Designing a minibinder against transcription elongation factor GreB

This site on GreB, a bacterial transcription elongation factor, posed a mixed chemical problem. Aromatic and aliphatic side chains lay among arginines, lysines and exposed backbone groups, so a binder had to cover nonpolar surface without leaving polar atoms buried and unpaired.

Target sequence: MKTPLVTREGYEKLKQELNYLWREERPEVTKKVTWAASLGDRSENADYQYNKKRLREIDRRVRYLTKCLENLKIVDYSPQQEGKVFFGAWVEIENDDGVTHRFRIVGYDEIFGRKDYISIDSPMARALLKKEVGDLAVVNTPAGEASWYVNAIEYVKP

Starting minibinder, 73 residues: MLSDEKLKELMLKEFRKFLKEYFNGDEEETEVTYEAIAKMFEDFSKEDVTSWLILNFGGYPVVEKVEEIDRNN

The two are predicted to dock like this:
Amino acid sequence: MKTPLVTREGYEKLKQELNYLWREERPEVTKKVTWAASLGDRSENADYQYNKKRLREIDRRVRYLTKCLENLKIVDYSPQQEGKVFFGAWVEIENDDGVTHRFRIVGYDEIFGRKDYISIDSPMARALLKKEVGDLAVVNTPAGEASWYVNAIEYVKP
Amino acid sequence: MLSDEKLKELMLKEFRKFLKEYFNGDEEETEVTYEAIAKMFEDFSKEDVTSWLILNFGGYPVVEKVEEIDRNN
């Protein structure tokens, strides 16, 4: 089950994506489908199928984004969060081998397209919630428990 | 050894199966997520894809399966 939270920046980005798909991309792809259908040849086998598939993808995404934007709740920074890992935090973690990761904990709907965002619902985020700098977060893996120290916590402030 | 592009293709294929279980058979959620991941993978390195999938989904079975296939080639 997805937690219906989003950053303000993420909400605006999702809204911009919906507007682009509906107002710009969908009309353009529709023209390509219509043109390919009028030819009725080998071009139709490739271009028609490709663009028809893209149109279905656009319609599915538009339906999803519309529903998503209707139900999401924007979470802004609050001073009570400072020093602890909560929604919206940038967190740096490190294991005993010196491997580091730095990512932001955000809503599920924001993680696509950015390699440095993880969902509030992810196993890693769940292990990090309420931790402070210097704390240990433990995540289960097939090879056993993986331990990560919290090196830094930062918030984007208004 | 398979190319990074082939490995990413295999990861997409295997992860689609994983997503169906992850979403308890919800086809729409699975397809929306798969389509977003497929688009995203075009721009990511294989290592970034692997890390992102593990951190967000705990997708170790997918990564292990693809690594097994790679070792046998």
């Amino acid at each position: 089950m997805k937690t219906p939270l989003v950053t303000r920046e993420g909400y605006e980005k999702l809204k911009q994506e919906l507007n682009y798909l509906w107002r710009e991309e969908r009309p353009e792809v529709t023209k390509k489908v219509t043109w390919a259908a009028s030819l009725g040849d080998r071009s139709e086998n490739a271009d028609y199928q490709y663009n028809k598939k893209r149109l279905r993808e656009i319609d599915r995404r538009v339906r999803y984004l519309t529903k998503c934007l209707e139900n999401l709740k924007i979470v802004d920074y609050s001073p009570q969060q400072e020093g602890k890992v909560f929604f919206g935090a940038w967190v740096e973690i490190e294991n005993d081998d010196g491997v580091t990761h730095r990512f932001r904990i955000v809503g599920y709907d924001e993680i696509f397209g950015r390699k440095d965002y993880i969902s509030i619902d992810s196993p890693m985020a769940r292990a990090l919630l309420k931790k402070e700098v210097g704390d240990l977060a433990v995540v289960n893996t097939p090879a056993g428990e993986a331990s990560w120290y919290v090196n830094a916590i930062e918030y984007v402030k208004p | 050894m398979l190319s990074d592009e082939k490995l990413k293709e295999l990861m997409l294929k295997e992860f689609r199966k994983f997503l169906k279980e992850y979403f308890n058979g919800d086809e729409e959620e699975t397809e929306v997520t798969y389509e977003a991941i497929a688009k995203m993978f075009e721009d990511f390195s294989k290592e970034d894809v692997t890390s992102w999938l593990i951190l967000n989904f705990g997708g170790y079975p997918v990564v292990e399966k693809v690594e097994e296939i790679d070792r046998n080639n």

All structures and binding outcomes described here were computed, and none was measured.

Candidate 1. The V32I and T33S variant was predicted to bind better than the starting design. In the binder's second helix, Ile32 lay against target Arg60 and Tyr64, as valine had. Ser33 kept the hydrogen bond to target Tyr108 but gave up contact with Phe112, while binder Phe23 gained contact with that tyrosine. Both mutations were carried forward, although this comparison could not separate their effects.

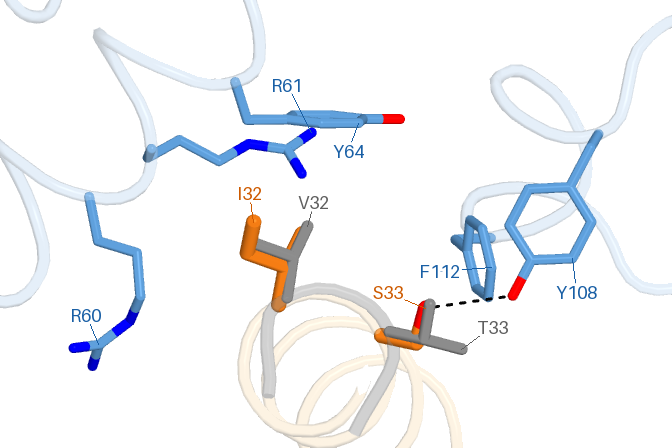
V32I and T33S, with old side chains in gray, new ones in orange, and target Arg60, Tyr64, Tyr108 and Phe112 in blue. These views use one predicted model apiece and draw its polar contacts as dashes; the description keeps to bonds found in a majority of the models.

Candidate 2. After S33T, the modelled interface was far less stable than that of the running best. Threonine kept the bond to target Tyr108 and touched Phe112 again, while binder Glu31 lost contact with target Arg60. The extra methyl group may have disturbed how the helix sat, and the result suggested that serine had contributed to the preceding gain.

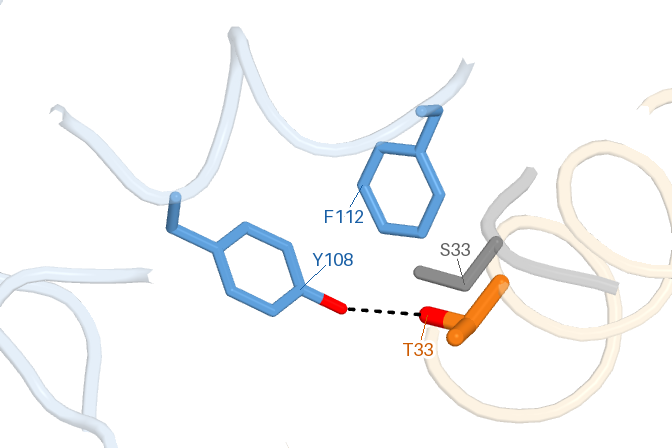
S33T beside target Tyr108 and Phe112.

Candidate 3. In this binder, S51L boosted predicted binding. Serine in the third helix had scarcely reached target His101, whereas leucine rested against it, and binder Leu55 gained contact with target Ile118. The longer nonpolar side chain probably covered surface that had been left open, and it was retained.

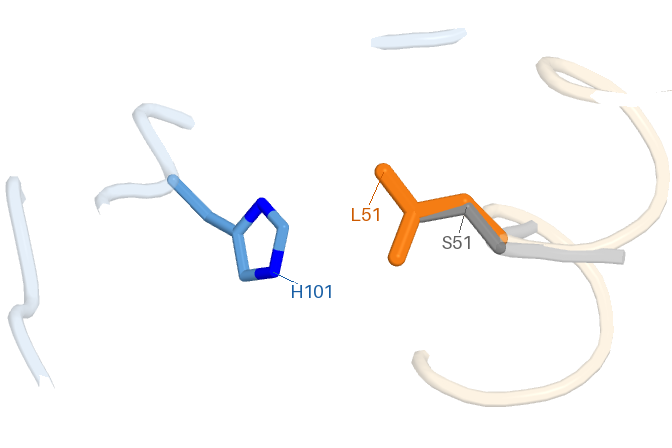
S51L beside target His101.

Candidate 4. N56M, compared with the running best, was predicted to reduce affinity greatly. Asn56, in the binder's third helix, had hydrogen-bonded to the backbone of target Tyr117 and Ser119. Methionine still met target Ile111 and Ile118 and added Ser122, but those bonds vanished and the binder shifted. Nonpolar contact apparently could not replace the amide's directional bonds.

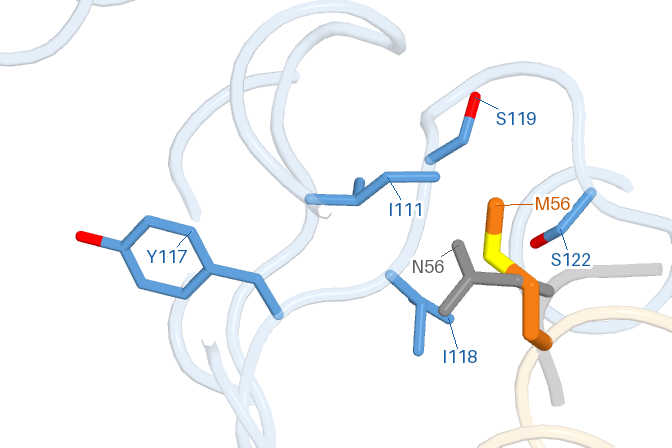
N56M among target Ile111, Tyr117, Ile118, Ser119 and Ser122.

Candidate 5. A36L with N56T was predicted to be far looser than the running best. Binder Ala36 had sat against target Phe112, and binder Asn56 had supplied the backbone bonds. The variant could not be placed reliably, so its contacts were unknown. Crowding by leucine and loss of the amide were both possible causes.

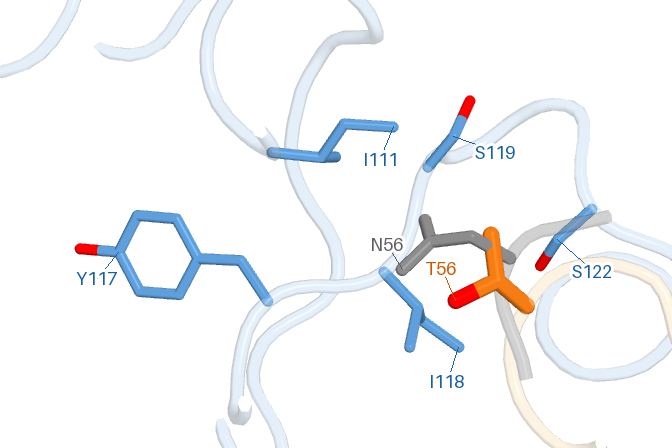
N56T with target Ile111, Tyr117, Ile118 and Ser119.

Candidate 6. E35H was expected to make a much looser binder than the running best. The second-helix glutamate had formed a salt bridge with target Arg60, which histidine only grazed. That attraction seemingly mattered more than any repulsion between the glutamate and nearby target Glu57.

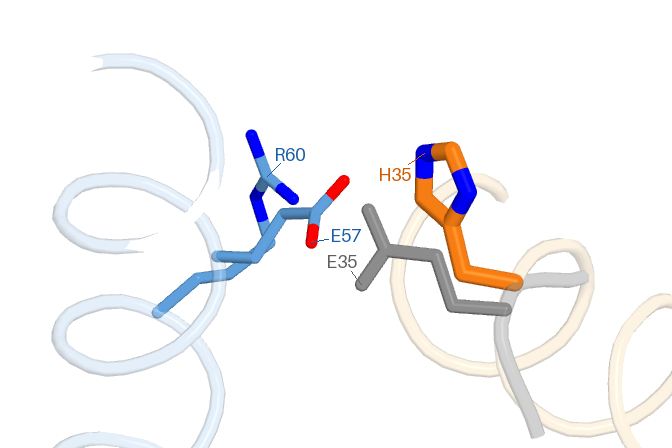
E35H beside target Glu57 and Arg60.

Candidate 7. Next to the running best, the F44R variant was predicted to bind far worse. The phenylalanine, in a binder loop, had leaned on target Lys115. Arginine kept that contact, reached target Arg114 and hydrogen-bonded to the Phe112 backbone. Placing a positive charge beside two basic residues probably cost more than the added contacts returned.

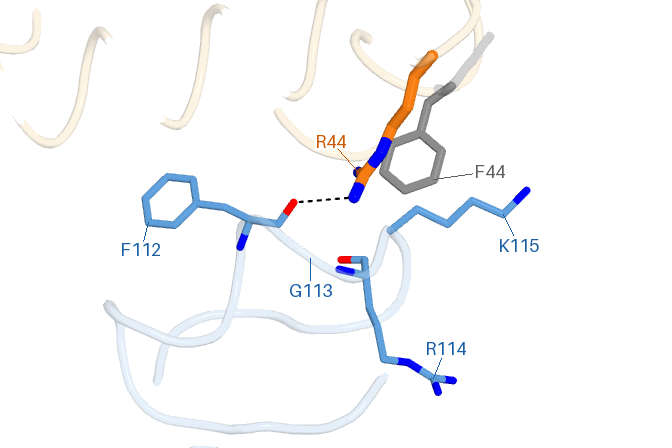
F44R with target Phe112, Gly113, Arg114 and Lys115.

Candidate 8. The interface after W52R was computed to be much less stable. Trp52, in the binder's third helix, had contacted target Ile111, Phe112 and Lys115 and hydrogen-bonded to the backbone of Ile111 and Arg114. No dependable arrangement emerged with arginine. Losing the broad ring and adding charge near a basic loop may both have hurt.

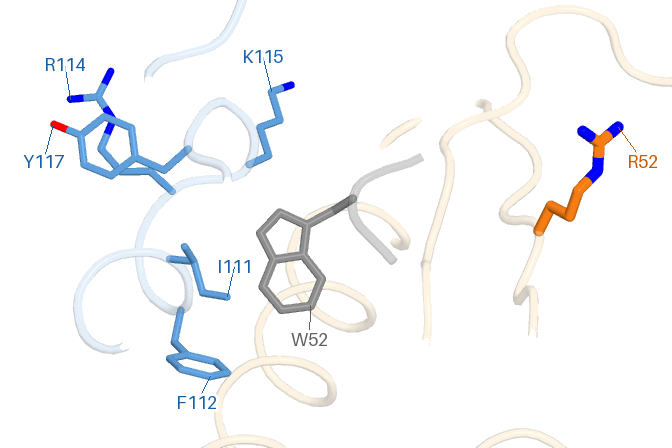
W52R laid onto the earlier design's pose, with target Ile111, Phe112, Arg114 and Lys115.

Candidate 9. Together, I32W and W52I sharply reduced predicted binding. Binder Trp32 touched target Tyr64 but no longer Arg60. Binder Ile52 retained only the contact with target Lys115, since its side chain could not donate a hydrogen bond. Removal of the indole at position 52 was a plausible cause, but neither mutation was tested alone.

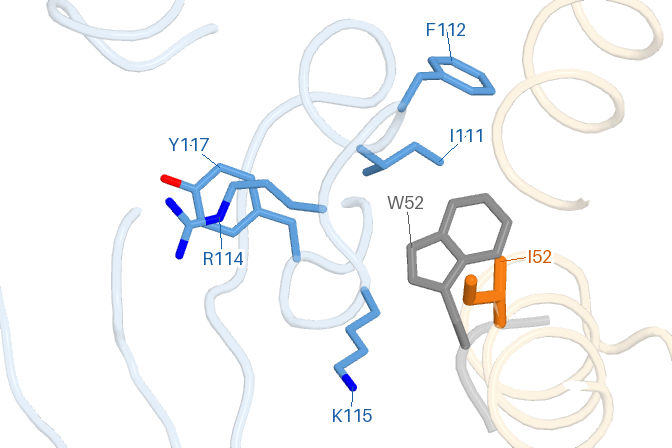
W52I with target Ile111, Phe112, Arg114 and Lys115.

Candidate 10. G59A, compared with the running best, was predicted to enhance affinity and was kept. Neither residue at this binder loop position made a lasting contact with the target, so contacts did not explain the gain. Alanine may have limited the loop's flexibility.

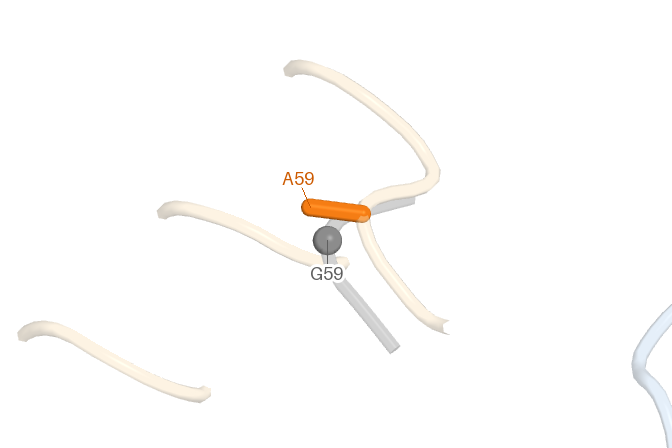
G59A, with no target residue close enough to be drawn.

Candidate 11. S33T, now alongside binder Leu51 and Ala59, was predicted to be looser than the running best. Threonine again held the bond to target Tyr108 and added contact with Phe112. However, binder Phe23 left target Tyr108, binder Phe44 left target Gly113, and binder Trp52 lost its bond to target Arg114. The penalty was smaller than before, but again suggested a poorer fit around the branched side chain.

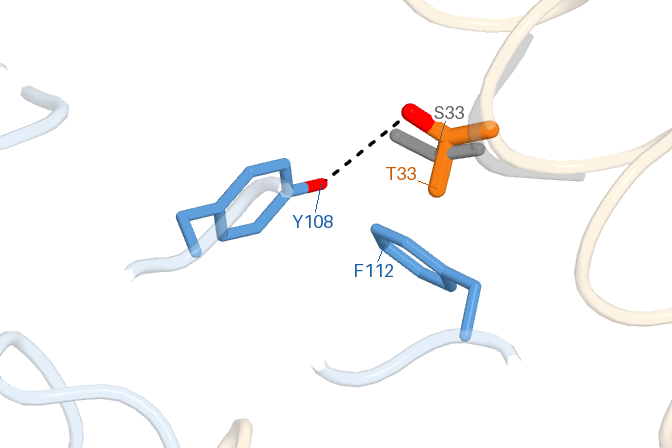
S33T in the later design, beside target Tyr108 and Phe112.

Candidate 12. I37A was expected to make the binder tighter and joined the running best. Alanine in the second helix still touched target Phe112, which binder Ser33 now reached too, although some contacts with target Gly113 and Arg114 disappeared. Less bulk may have let the helix settle more comfortably against the ring.

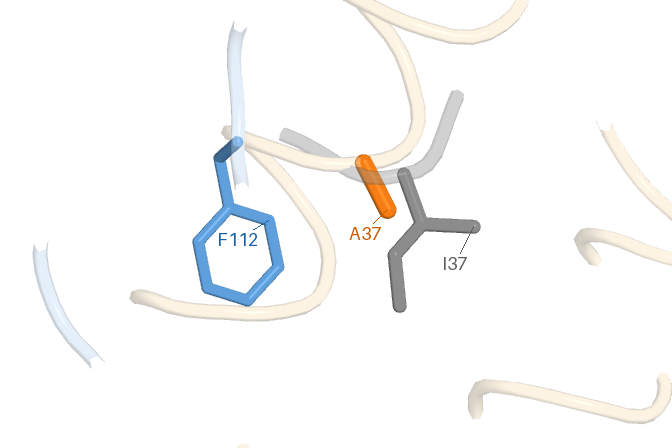
I37A beside target Phe112.

Candidate 13. Next to the running best, the D48L variant was predicted to bind far worse. Asp48, in the binder's third helix, had formed a salt bridge with target Lys115. The variant's position on the target was uncertain, but leucine could not have supplied that charge pairing, which was a likely reason for the loss.

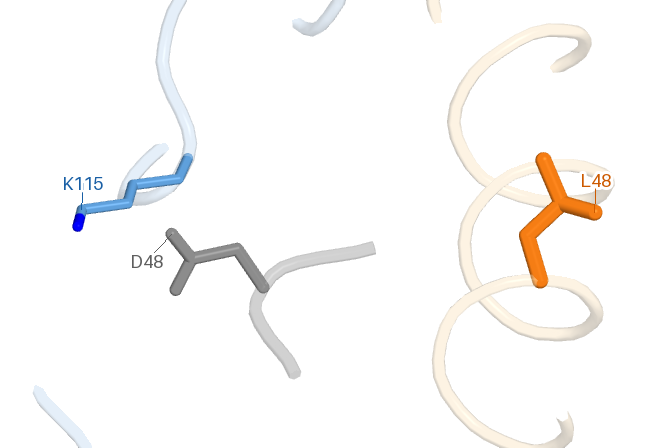
D48L laid onto the earlier design's pose, beside target Lys115.

Candidate 14. After F44W, the modelled interface was about as stable as before, so phenylalanine stayed. Tryptophan extended the contact from target Lys115 to Gly113 and Arg114 without evident benefit. Taken with the arginine result, this suggested that the position suited a neutral aromatic side chain of either size.

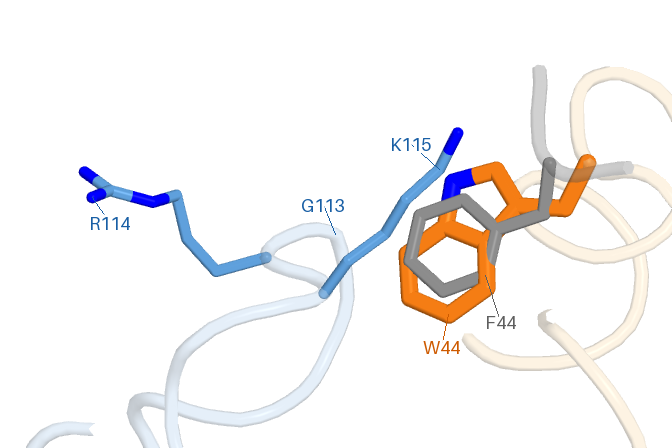
F44W with target Gly113, Arg114 and Lys115.

Candidate 15. In this binder, F57T reduced predicted binding. The third-helix phenylalanine had nestled against target Tyr108 and Ile111, whereas threonine merely brushed Pro123. Other contacts came and went, but the new ones apparently did not make up for the missing ring.

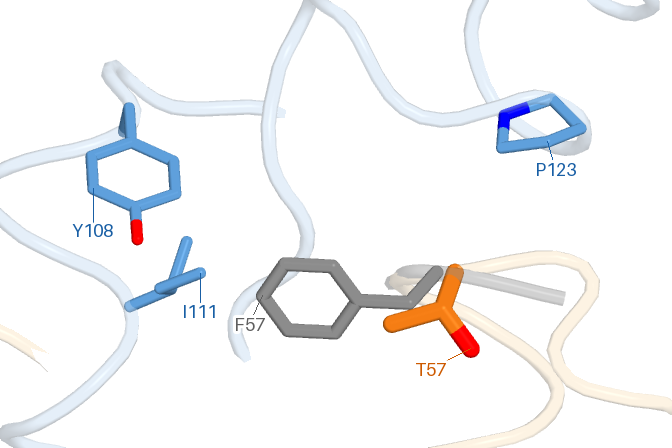
F57T with target Tyr108, Ile111 and Pro123.

Candidate 16. F57Y, compared with the running best, was predicted to leave affinity about the same and was not adopted. Tyrosine preserved the ring's contacts with target Tyr108 and Ile111 and added a hydrogen bond to the former. That bond may only have repaid the cost of taking the hydroxyl out of water.

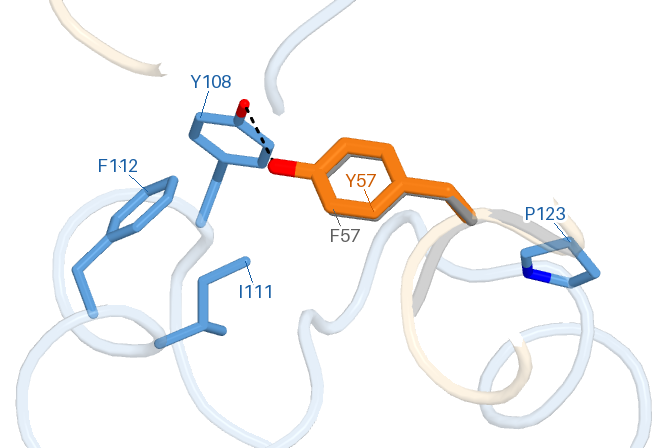
F57Y with target Tyr108, Ile111, Phe112 and Pro123.

Candidate 17. E28Y was roughly indistinguishable from the running best in predicted binding, and glutamate remained. This second-helix residue had formed salt bridges with target Arg60 and Arg63, while tyrosine simply lay against Arg63. The ring contact may have compensated, or the bridges may have been worth little.

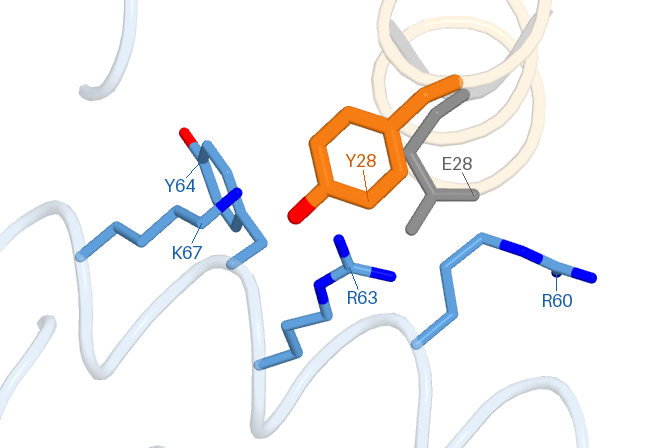
E28Y with target Arg60, Arg63, Tyr64 and Lys67.

Candidate 18. I32W with N56L was expected to make the binder far looser than the running best. Binder Trp32 kept target Tyr64 and exchanged Arg60 for Arg61 and Phe112. Binder Leu56 met target Phe103 and Ile118 but made no backbone bonds. The loss fitted the other replacements of binder Asn56, although the tryptophan could have shared the blame.

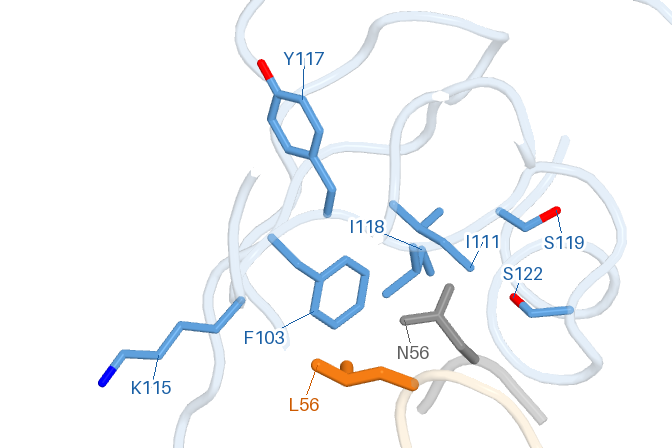
N56L with target Phe103, Ile111, Tyr117, Ile118 and Ser119.

The best design overall was candidate 12, which carried V32I, T33S, I37A, S51L and G59A. It was predicted to bind far better than the start, and its interface was modelled with confidence.

Final sequence: MLSDEKLKELMLKEFRKFLKEYFNGDEEETEISYEAAAKMFEDFSKEDVTLWLILNFGAYPVVEKVEEIDRNN

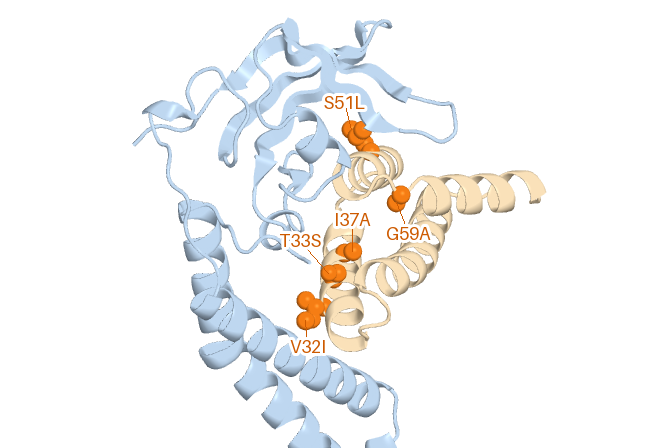
The final complex, with the target pale blue, the binder pale orange, and side chains that differ from the start as orange spheres.

In the binder's third helix, the predictions favored Trp52 against target Ile111 and Phe112, and Asn56 bonded to the backbone of target Tyr117 and Ser119. They also favored leucine at binder position 51 against target His101, and phenylalanine or tyrosine at 57 beside target Tyr108. Small side chains were preferred at binder positions 33 and 37, where serine and alanine faced target Phe112. The binder's loops did best with an aromatic residue at 44 and alanine at 59, while Ile32 was compatible with the gains but never assessed alone.

Among the charges, the predictions favored keeping binder Glu35 opposite target Arg60 and binder Asp48 opposite target Lys115, whereas binder position 28 tolerated tyrosine. They disfavored arginine near the target's basic loop, threonine at binder position 33 or 57, and giving up backbone hydrogen bonds for nonpolar contact.